Scientist: The target is a muconolactone isomerase domain-containing protein from Acidobacteriota, possibly just one domain of it, and the binder is a nanobody.

Target sequence: MQFLVLTERKTDHFPAEEWTRERIAAEGQRVRELYGAGVVRSIWRRKDKPGAALLIEASSEAAAREAIESLPLAKLGMISFPVVTELEPYPALGPS

Starting nanobody: EVQLVESGGGLVQPGGSLRLSCAASGFTSSFYFDAWFRQAPGKEREGVSGIFSFFDLTYYADSVKGRFTISSDNAKNTVYLQMNSLRPEDTAVYYCARDDLDFVTSSDDDDFEYWGKGTLVTVSS

Here is the predicted structure of the unmutated complex.
Amino acid sequence: MQFLVLTERKTDHFPAEEWTRERIAAEGQRVRELYGAGVVRSIWRRKDKPGAALLIEASSEAAAREAIESLPLAKLGMISFPVVTELEPYPALGPS
Amino acid sequence: EVQLVESGGGLVQPGGSLRLSCAASGFTSSFYFDAWFRQAPGKEREGVSGIFSFFDLTYYADSVKGRFTISSDNAKNTVYLQMNSLRPEDTAVYYCARDDLDFVTSSDDDDFEYWGKGTLVTVSS
Repeated sequence: MQFLVLTERKTDHFPAEEWTRERIAAEGQRVRELYGAGVVRSIWRRKDKPGAALLIEASSEAAAREAIESLPLAKLGMISFPVVTELEPYPALGPS
Repeated sequence: EVQLVESGGGLVQPGGSLRLSCAASGFTSSFYFDAWFRQAPGKEREGVSGIFSFFDLTYYADSVKGRFTISSDNAKNTVYLQMNSLRPEDTAVYYCARDDLDFVTSSDDDDFEYWGKGTLVTVSS
């Protein structure tokens, strides 16, 4: 199953010094691990808010949430997930 | 070849403004942190400002908050430092530095992998 996830960085609650090079590097490394495992299929930077958009491949919503919650910034409570929704293929782009 | 090239330094009167540019070339990574450092004669090099360009996350030393603004133009691979309300104590050689976040071993401000040659800023009457 595929899930859309939108994240938001809690920049109002965590001052700039909390977003250290070490924490951001660890976040990127965990994203790469999830990408290599086929769990994160795509990730984009949001342009409307501080955050990311992710396409997640998981067996359930609970598994998708577990994967997202394994992100270092998520474990620190520094990001939120206002959108987690399962996706289905749009019929008009499928085989005729 | 990997390069960071600073420009925009010069002589300016107290209260004046300058904009420094740091042009990056030859880098293949898109996962990095850029920073400005400065070193006055007889003093240790100090961090001034930093940016995660892909997050628009910015950092400022207390001594420059409200006067300096860091920004980036990712299409031009360039980081800027807008320096306003300049003071004589801002006189220094300003260096651009980049750290590849794939290999961060420390959050020490002086532990950067790539450095420019510097550009001199002199604030004097």

Where is the site?

Colleague: It spans the target's helical residues around R21, I24 and R32, strand residues around R45, and loop residues including R9 and W19. Numbering runs sequentially along each chain, with no antibody scheme. Every structure here is computed, and every change in binding is a prediction, not a measurement.

Scientist: Take the nanobody swaps F54→V/D108→P. F54 in CDR2 and D108 in CDR3 make backbone hydrogen bonds to the target's R45 and R21, respectively. What happens?

Colleague: A large predicted loss, with no reliable pose to inspect. Proline may distort CDR3, or valine may be too small, but the swaps can't be separated.

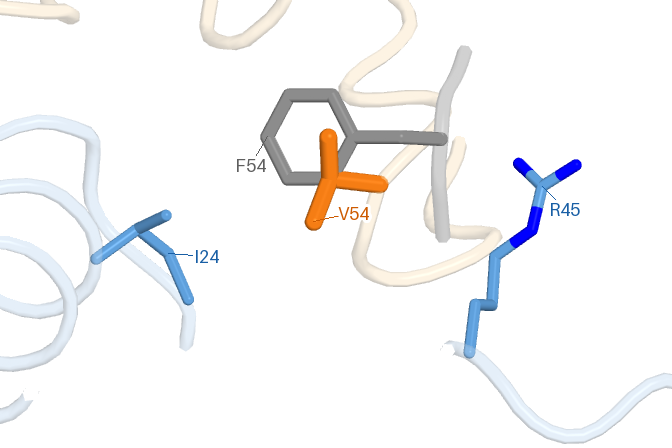
F54→V overlaid on the earlier pose near target I24 and R45, with the old side chain gray, the new one orange and target residues blue. Here and below, any dashes link polar atoms that lie close in one sampled model; some don't hold up in repeat predictions, and the text doesn't count them.

Scientist: And L57→A/Y59→F in CDR2? L57 grazes target R9 and W19, while Y59 rests on A16 and hydrogen-bonds to the backbone of A16 and W19.

Colleague: That variant underperforms badly in silico, and its placement is uncertain. Phenylalanine lacks the hydroxyl for those bonds, though shrinking L57 could also matter.

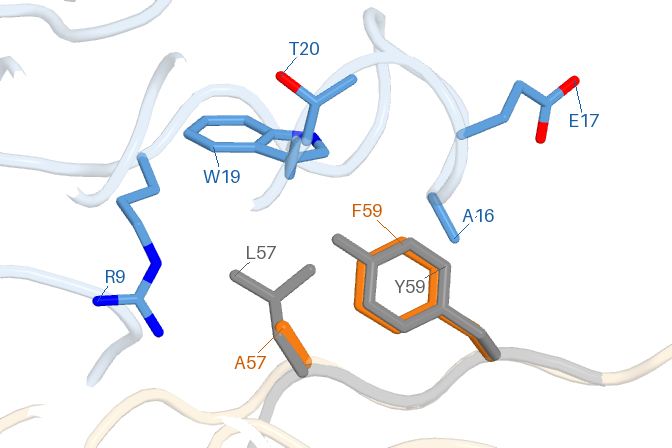
L57→A/Y59→F overlaid on the earlier pose near target R9, A16 and W19.

Scientist: What about F55→Y/S107→N? F55 in CDR2 lies against target I24 and has a backbone hydrogen bond to R9. S107 in CDR3 has one to R21.

Colleague: A predicted gain, making this the current lead. Y55 keeps those contacts and also leans on R9. N107 keeps its bond, packs against target T20 and E22, and adds hydrogen bonds to the E22 side chain and the backbone of R21 and E22. Its amide plausibly reaches partners serine cannot, though either swap could be responsible.

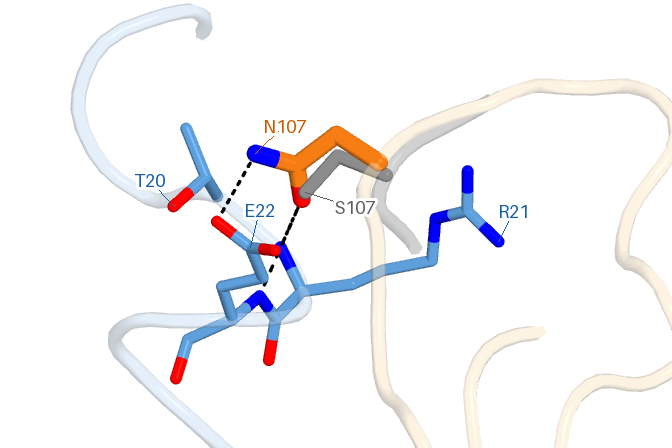
S107→N beside target T20, R21 and E22.

Scientist: Suppose we add F33→Y/F54→W. F33 in CDR1 sits against target R21, and F54 against I24, with its backbone bond to R45.

Colleague: This outperforms the current lead in silico and replaces it. Y33 stays on R21. W54 keeps the backbone bond and now lies against target W44 and R45, while the binder's F52 picks up W19 and T20. The larger ring may cover the strand better, but it isn't tested alone.

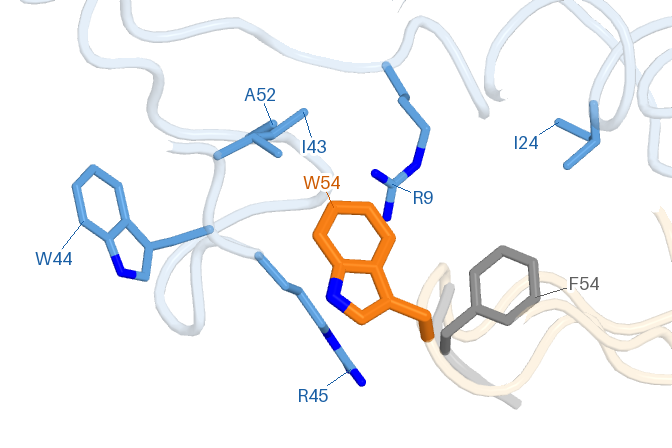
F54→W among target I24, W44 and R45.

Scientist: How does Y55→D/D111→G fare? Y55 packs against target R9 and I24, and D111 in CDR3 only brushes R21.

Colleague: The predicted loss is large. D55 forms a salt bridge with R9 and still meets I24, and G111 still brushes R21. But the pose shifts, moving the binder's F31 from target I24 and A25 to Q29 and R32. A charge pair may be a poor substitute for the ring, and glycine may loosen CDR3.

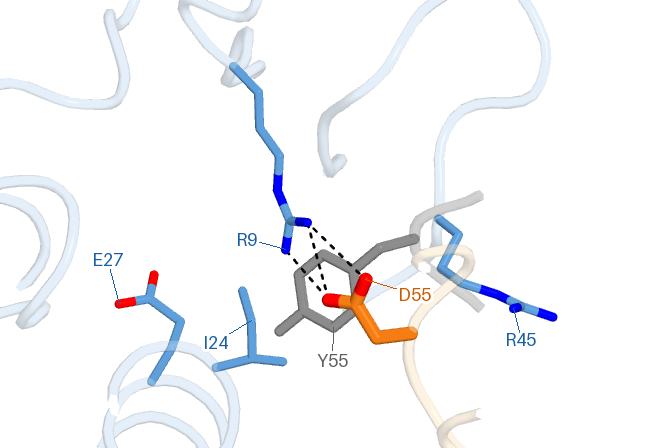
Y55→D near target R9, I24 and E27.

Scientist: And Y55→E/F112→I, changing that same tyrosine and a CDR3 ring that rests on target R21?

Colleague: It underperforms heavily in silico, and no trustworthy pose emerges. Both positions lose an aromatic ring, so this variant alone can't say which matters.

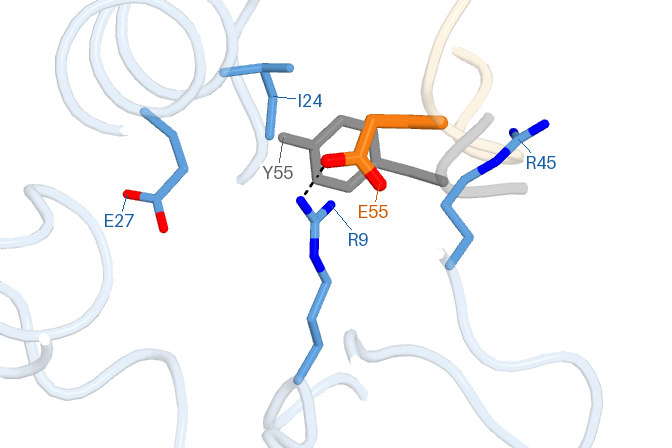
Y55→E near target R9, I24 and E27.

Scientist: Consider F31→H/D108→E. F31 in CDR1 covers target I24, A25 and G28, and D108 has its backbone bond to R21.

Colleague: That gives a predicted loss. E108 keeps the bond, but H31 only skims I24 and G28, and the binder's N107 leaves target T20. Histidine is smaller and more polar, which probably suits this nonpolar helix face less well.

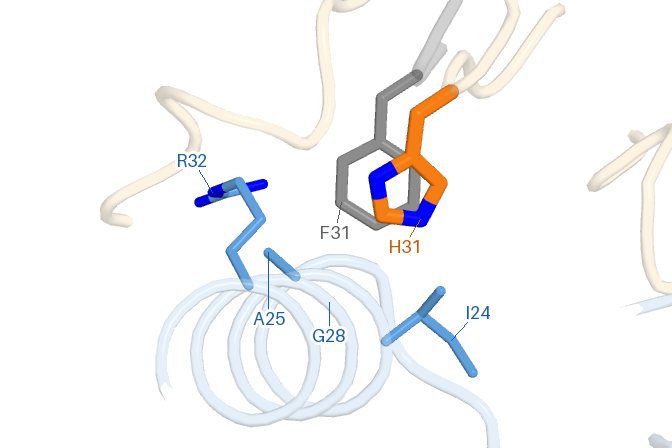
F31→H near target I24, A25 and G28.

Scientist: What of D99→N/F112→L in CDR3? D99 forms a salt bridge with target R21, and F112 packs against it.

Colleague: The prediction is essentially unchanged, so the current lead stays. N99 hydrogen-bonds to R21 and packs against it, as L112 also packs there, while the binder's F52 loses target W19 and T20. Apparently neither that charge nor that ring is indispensable.

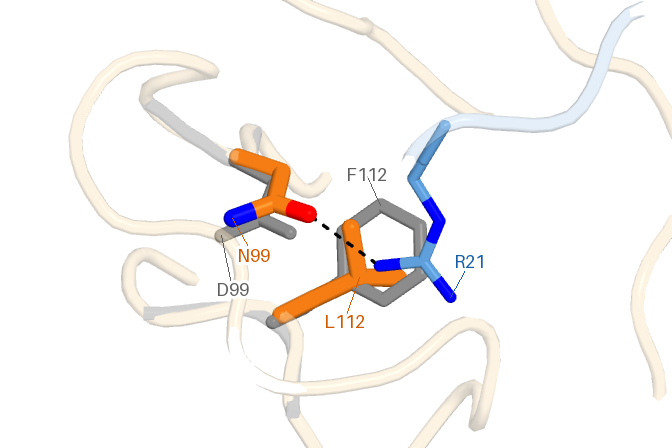
D99→N/F112→L around target R21.

Scientist: Now D56→Q/N107→P/D111→T. D56 in CDR2 has a salt bridge to target R45, N107 hydrogen-bonds to R21 and E22, and D111 grazes R21.

Colleague: A steep predicted loss, without a dependable pose. Proline has neither asparagine's side-chain amide nor a backbone NH, so it likely breaks those bonds. Losing the charge at 56 could add to that.

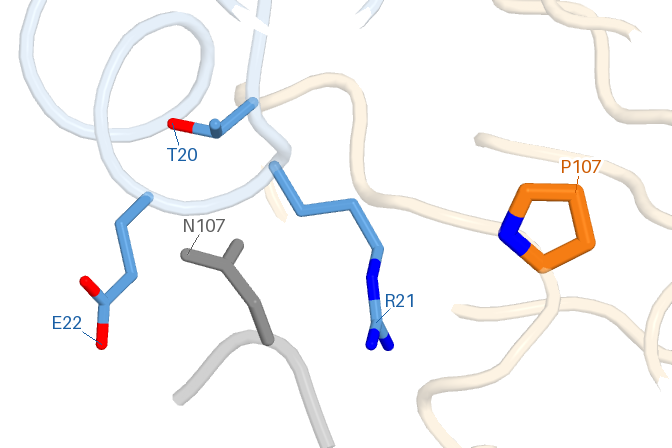
N107→P overlaid on the earlier pose near target T20, R21 and E22.

Scientist: What about D102→E/F103→K/F112→I, all in CDR3? D102 has a salt bridge to target R32, F103 has no stable contact, and F112 rests on R21.

Colleague: This variant outperforms in silico and becomes the current lead. E102 hardly reaches R32, K103 makes no lasting contact, and I112 stays on R21. Elsewhere, the binder's D109 gains a salt bridge to R21, D99 packs against it, and N107 adds a backbone bond to E22, though D108 loses its bond to R21. CDR3 may settle better around that arginine, but no single swap can take the credit.

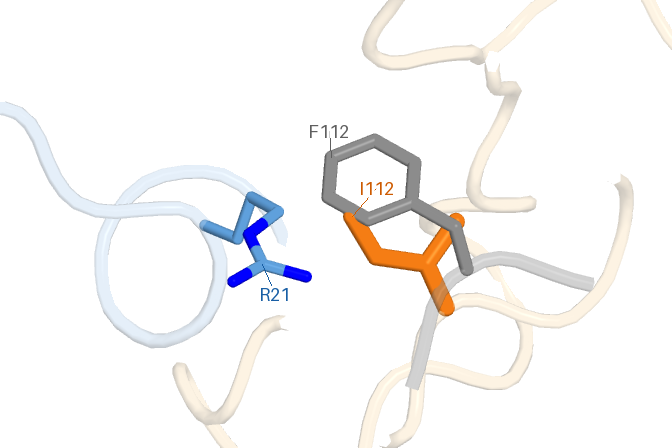
F112→I beside target R21.

Scientist: Then F52→S/Y55→P in CDR2? F52 contacts target W19, R21 and I24, and Y55 holds R9 and I24.

Colleague: The predicted loss is severe, and the binder can't be placed with confidence. Removing both rings probably strips much of the cover from I24, and proline may bend the loop.

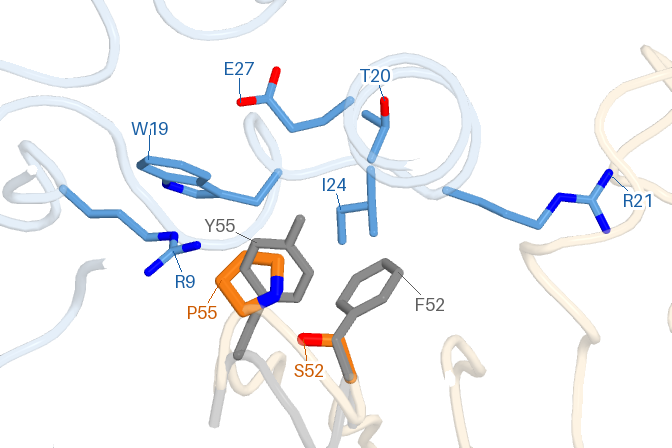
F52→S/Y55→P overlaid near target R9, W19, R21 and I24.

Scientist: How about D34→T/E102→D/N107→D? D34 in CDR1 makes no consistent contact, E102 skims target R32, and N107 engages T20, R21 and E22.

Colleague: It underperforms in silico. T34 still has no steady partner, and D102 restores the R32 salt bridge. D107 keeps the hydrogen bonds to the R21 and E22 backbone but puts a negative charge beside E22. That repulsion may outweigh the recovered bridge.

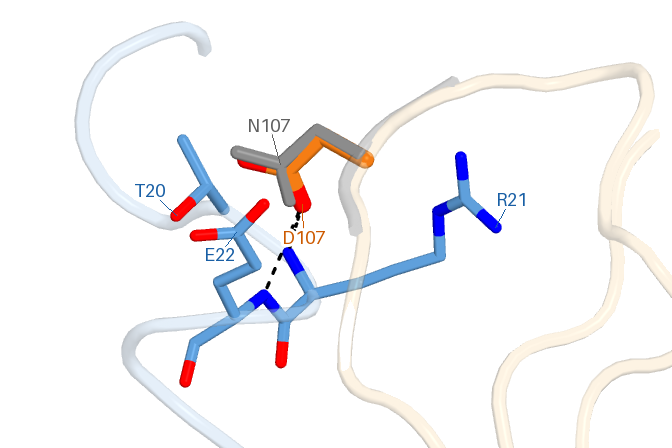
N107→D beside target T20, R21 and E22.

Scientist: And F52→V/Y59→E? F52 spans target W19, R21 and I24, and Y59 now lies against E17.

Colleague: The result is a predicted loss. V52 just reaches I24, and E59 has no stable contact. Valine is probably too short to fill the space, and glutamate is an unlikely partner for acidic E17.

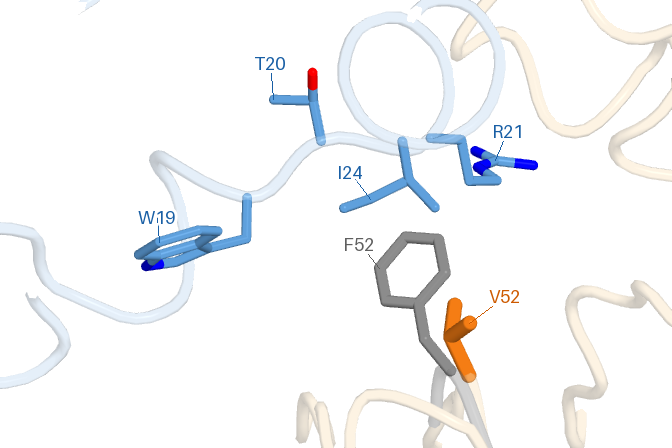
F52→V near target W19, R21 and I24.

Scientist: Take Y55→E/L101→M. Y55 sits on target R9 and I24, and L101 in CDR3 sits on R21.

Colleague: That underperforms by a wide margin in silico. M101 extends its contacts to target I24 and A25. E55 forms a salt bridge with R9 but gives up I24 and the backbone bond, and the binder's W54 comes off target W44. Again, an acid seems unable to replace the ring.

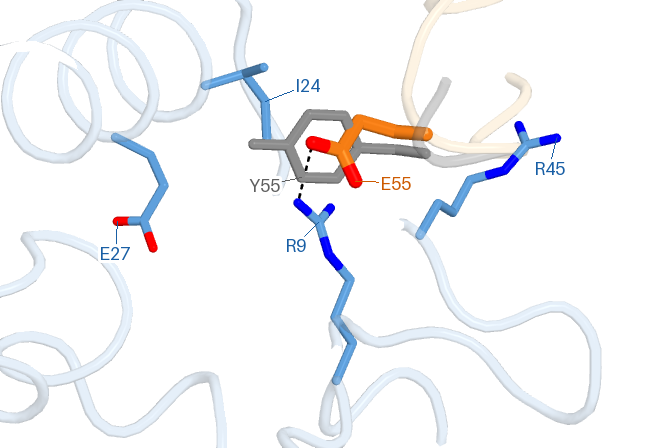
Y55→E near target R9, I24 and E27.

Scientist: What does N107→F/I112→M do? N107 hydrogen-bonds to target R21 and E22, and I112 packs against R21.

Colleague: It brings a predicted loss. M112 stays on R21, and F107 lies against R21, E22 and A25, but the hydrogen bonds at 107 vanish. The binder's D99, L101 and V104 also stop packing against R21. Nonpolar bulk probably can't stand in for those bonds.

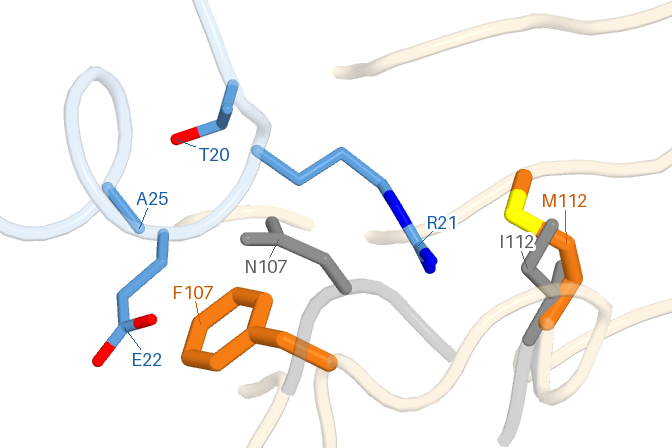
N107→F/I112→M near target R21, E22 and A25.

Scientist: Consider Y55→D/L57→I/N107→D. Y55 contacts target R9 and I24, L57 rests on W19, and N107 engages T20, R21 and E22.

Colleague: In silico it underperforms sharply. D55 forms a salt bridge with R9 and touches I24, and I57 reaches W19 and I24. However, D107 has no steady contact, and the binder's W54 loses target W44 and its backbone bond to R45. Both aspartates appear in earlier losses, so both are suspect.

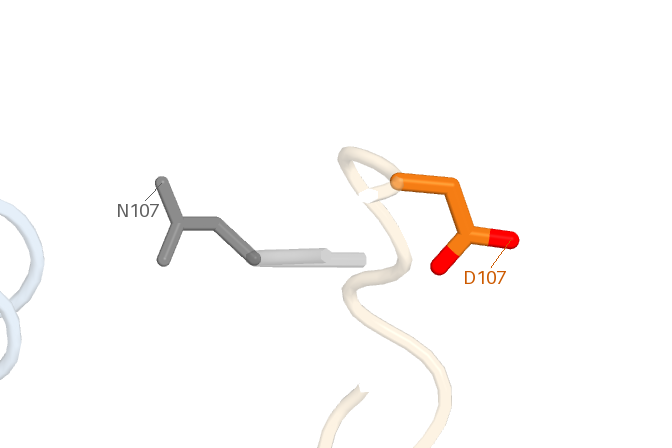
N107→D with the old binder overlaid on the new pose and no target residue near enough to draw.

Scientist: And Y55→F/T58→D/L101→N? Besides Y55 on target R9 and I24, T58 in CDR2 grazes A16, and L101 packs against R21.

Colleague: A large predicted loss. F55 keeps the tyrosine's contacts, and D58 still grazes A16. N101 only brushes R21, I24 and A25, and the binder's Y59 leaves target E17. Weaker packing at 101 or added charge near E17 could contribute, but the contacts don't fully explain the size of the drop.

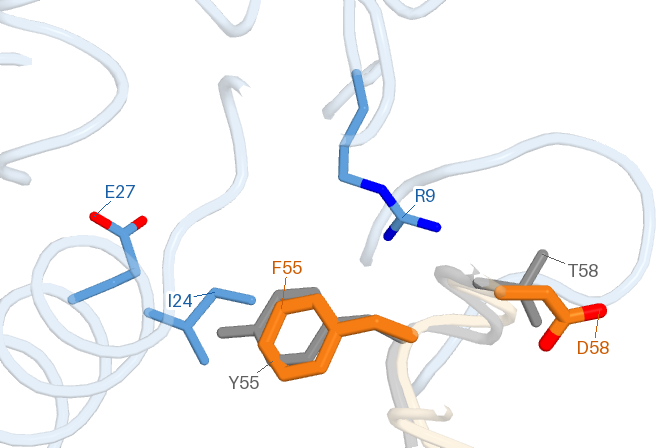
Y55→F/T58→D with target R9, I24 and E27.

Scientist: What about Y33→R/D109→Y? Y33 lies against target R21, and D109 in CDR3 forms a salt bridge with it.

Colleague: This variant underperforms in silico. R33 scarcely meets R21, Y109 packs against it without the bridge, and the binder's D99 and L101 stop packing there. Adding a positive charge and removing a negative one probably makes the pocket less welcoming to arginine.

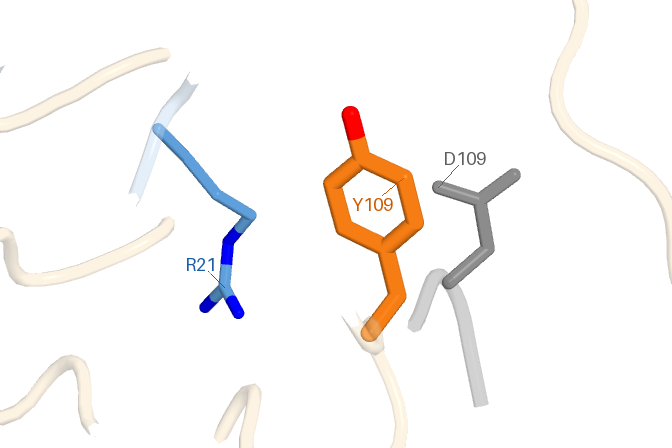
D109→Y beside target R21.

Scientist: And F52→Y/L57→F? F52 touches target W19, R21 and I24, and L57 touches W19.

Colleague: That is a predicted loss. Y52 hydrogen-bonds to the backbone of W19 and R21 and still packs against R21 and I24, while F57 spreads over R9, W19 and I24. Yet the binder's Y55 loses its bond to R9, Y59 leaves E17, and N107 leaves T20. The extra bulk may crowd its neighbors.

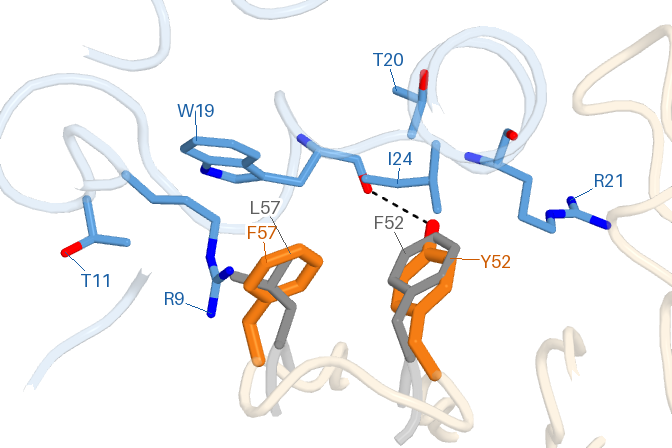
F52→Y/L57→F among target R9, W19, R21 and I24.

Scientist: Which design comes out best overall?

Colleague: The current lead, carrying F33→Y/F54→W/F55→Y/D102→E/F103→K/S107→N/F112→I. It far outperforms the start in silico, with a confidently predicted interface.

Final nanobody: EVQLVESGGGLVQPGGSLRLSCAASGFTSSFYYDAWFRQAPGKEREGVSGIFSWYDLTYYADSVKGRFTISSDNAKNTVYLQMNSLRPEDTAVYYCARDDLEKVTSNDDDDIEYWGKGTLVTVSS

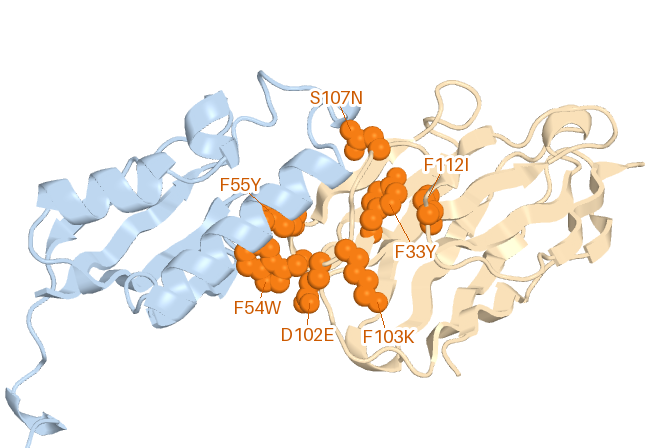
The whole final complex, with the target pale blue, the binder pale orange and side chains that differ from the start as orange spheres.

Scientist: So what does this target want from a binder?

Colleague: Since the swaps come in groups, advice on any one position is an inference. The predictions favor enclosing target R21 with the binder's Y33, F52, L101, V104 and I112, with D99 and D109 supplying negative charge. Position 112 appears not to need a ring, and 99 seems to tolerate an amide. At 107, they favor asparagine, which can hydrogen-bond to the backbone of target R21 and E22 without repelling E22.

They also favor aromatic side chains around target I24, namely F31, F52 and Y55, and tryptophan at 54 against target W44 and R45. Backbone hydrogen bonds from the binder's S53 and W54 to R45, and from Y55 to R9, hold CDR2 in the model.

They disfavor acids at 55 or 107, prolines at 55, 107 or 108, a positive charge at 33, small residues at 52, and enlarging 52 and 57 together. A salt bridge to target R32 appears optional, and one to R9 doesn't seem worth losing the ring at 55.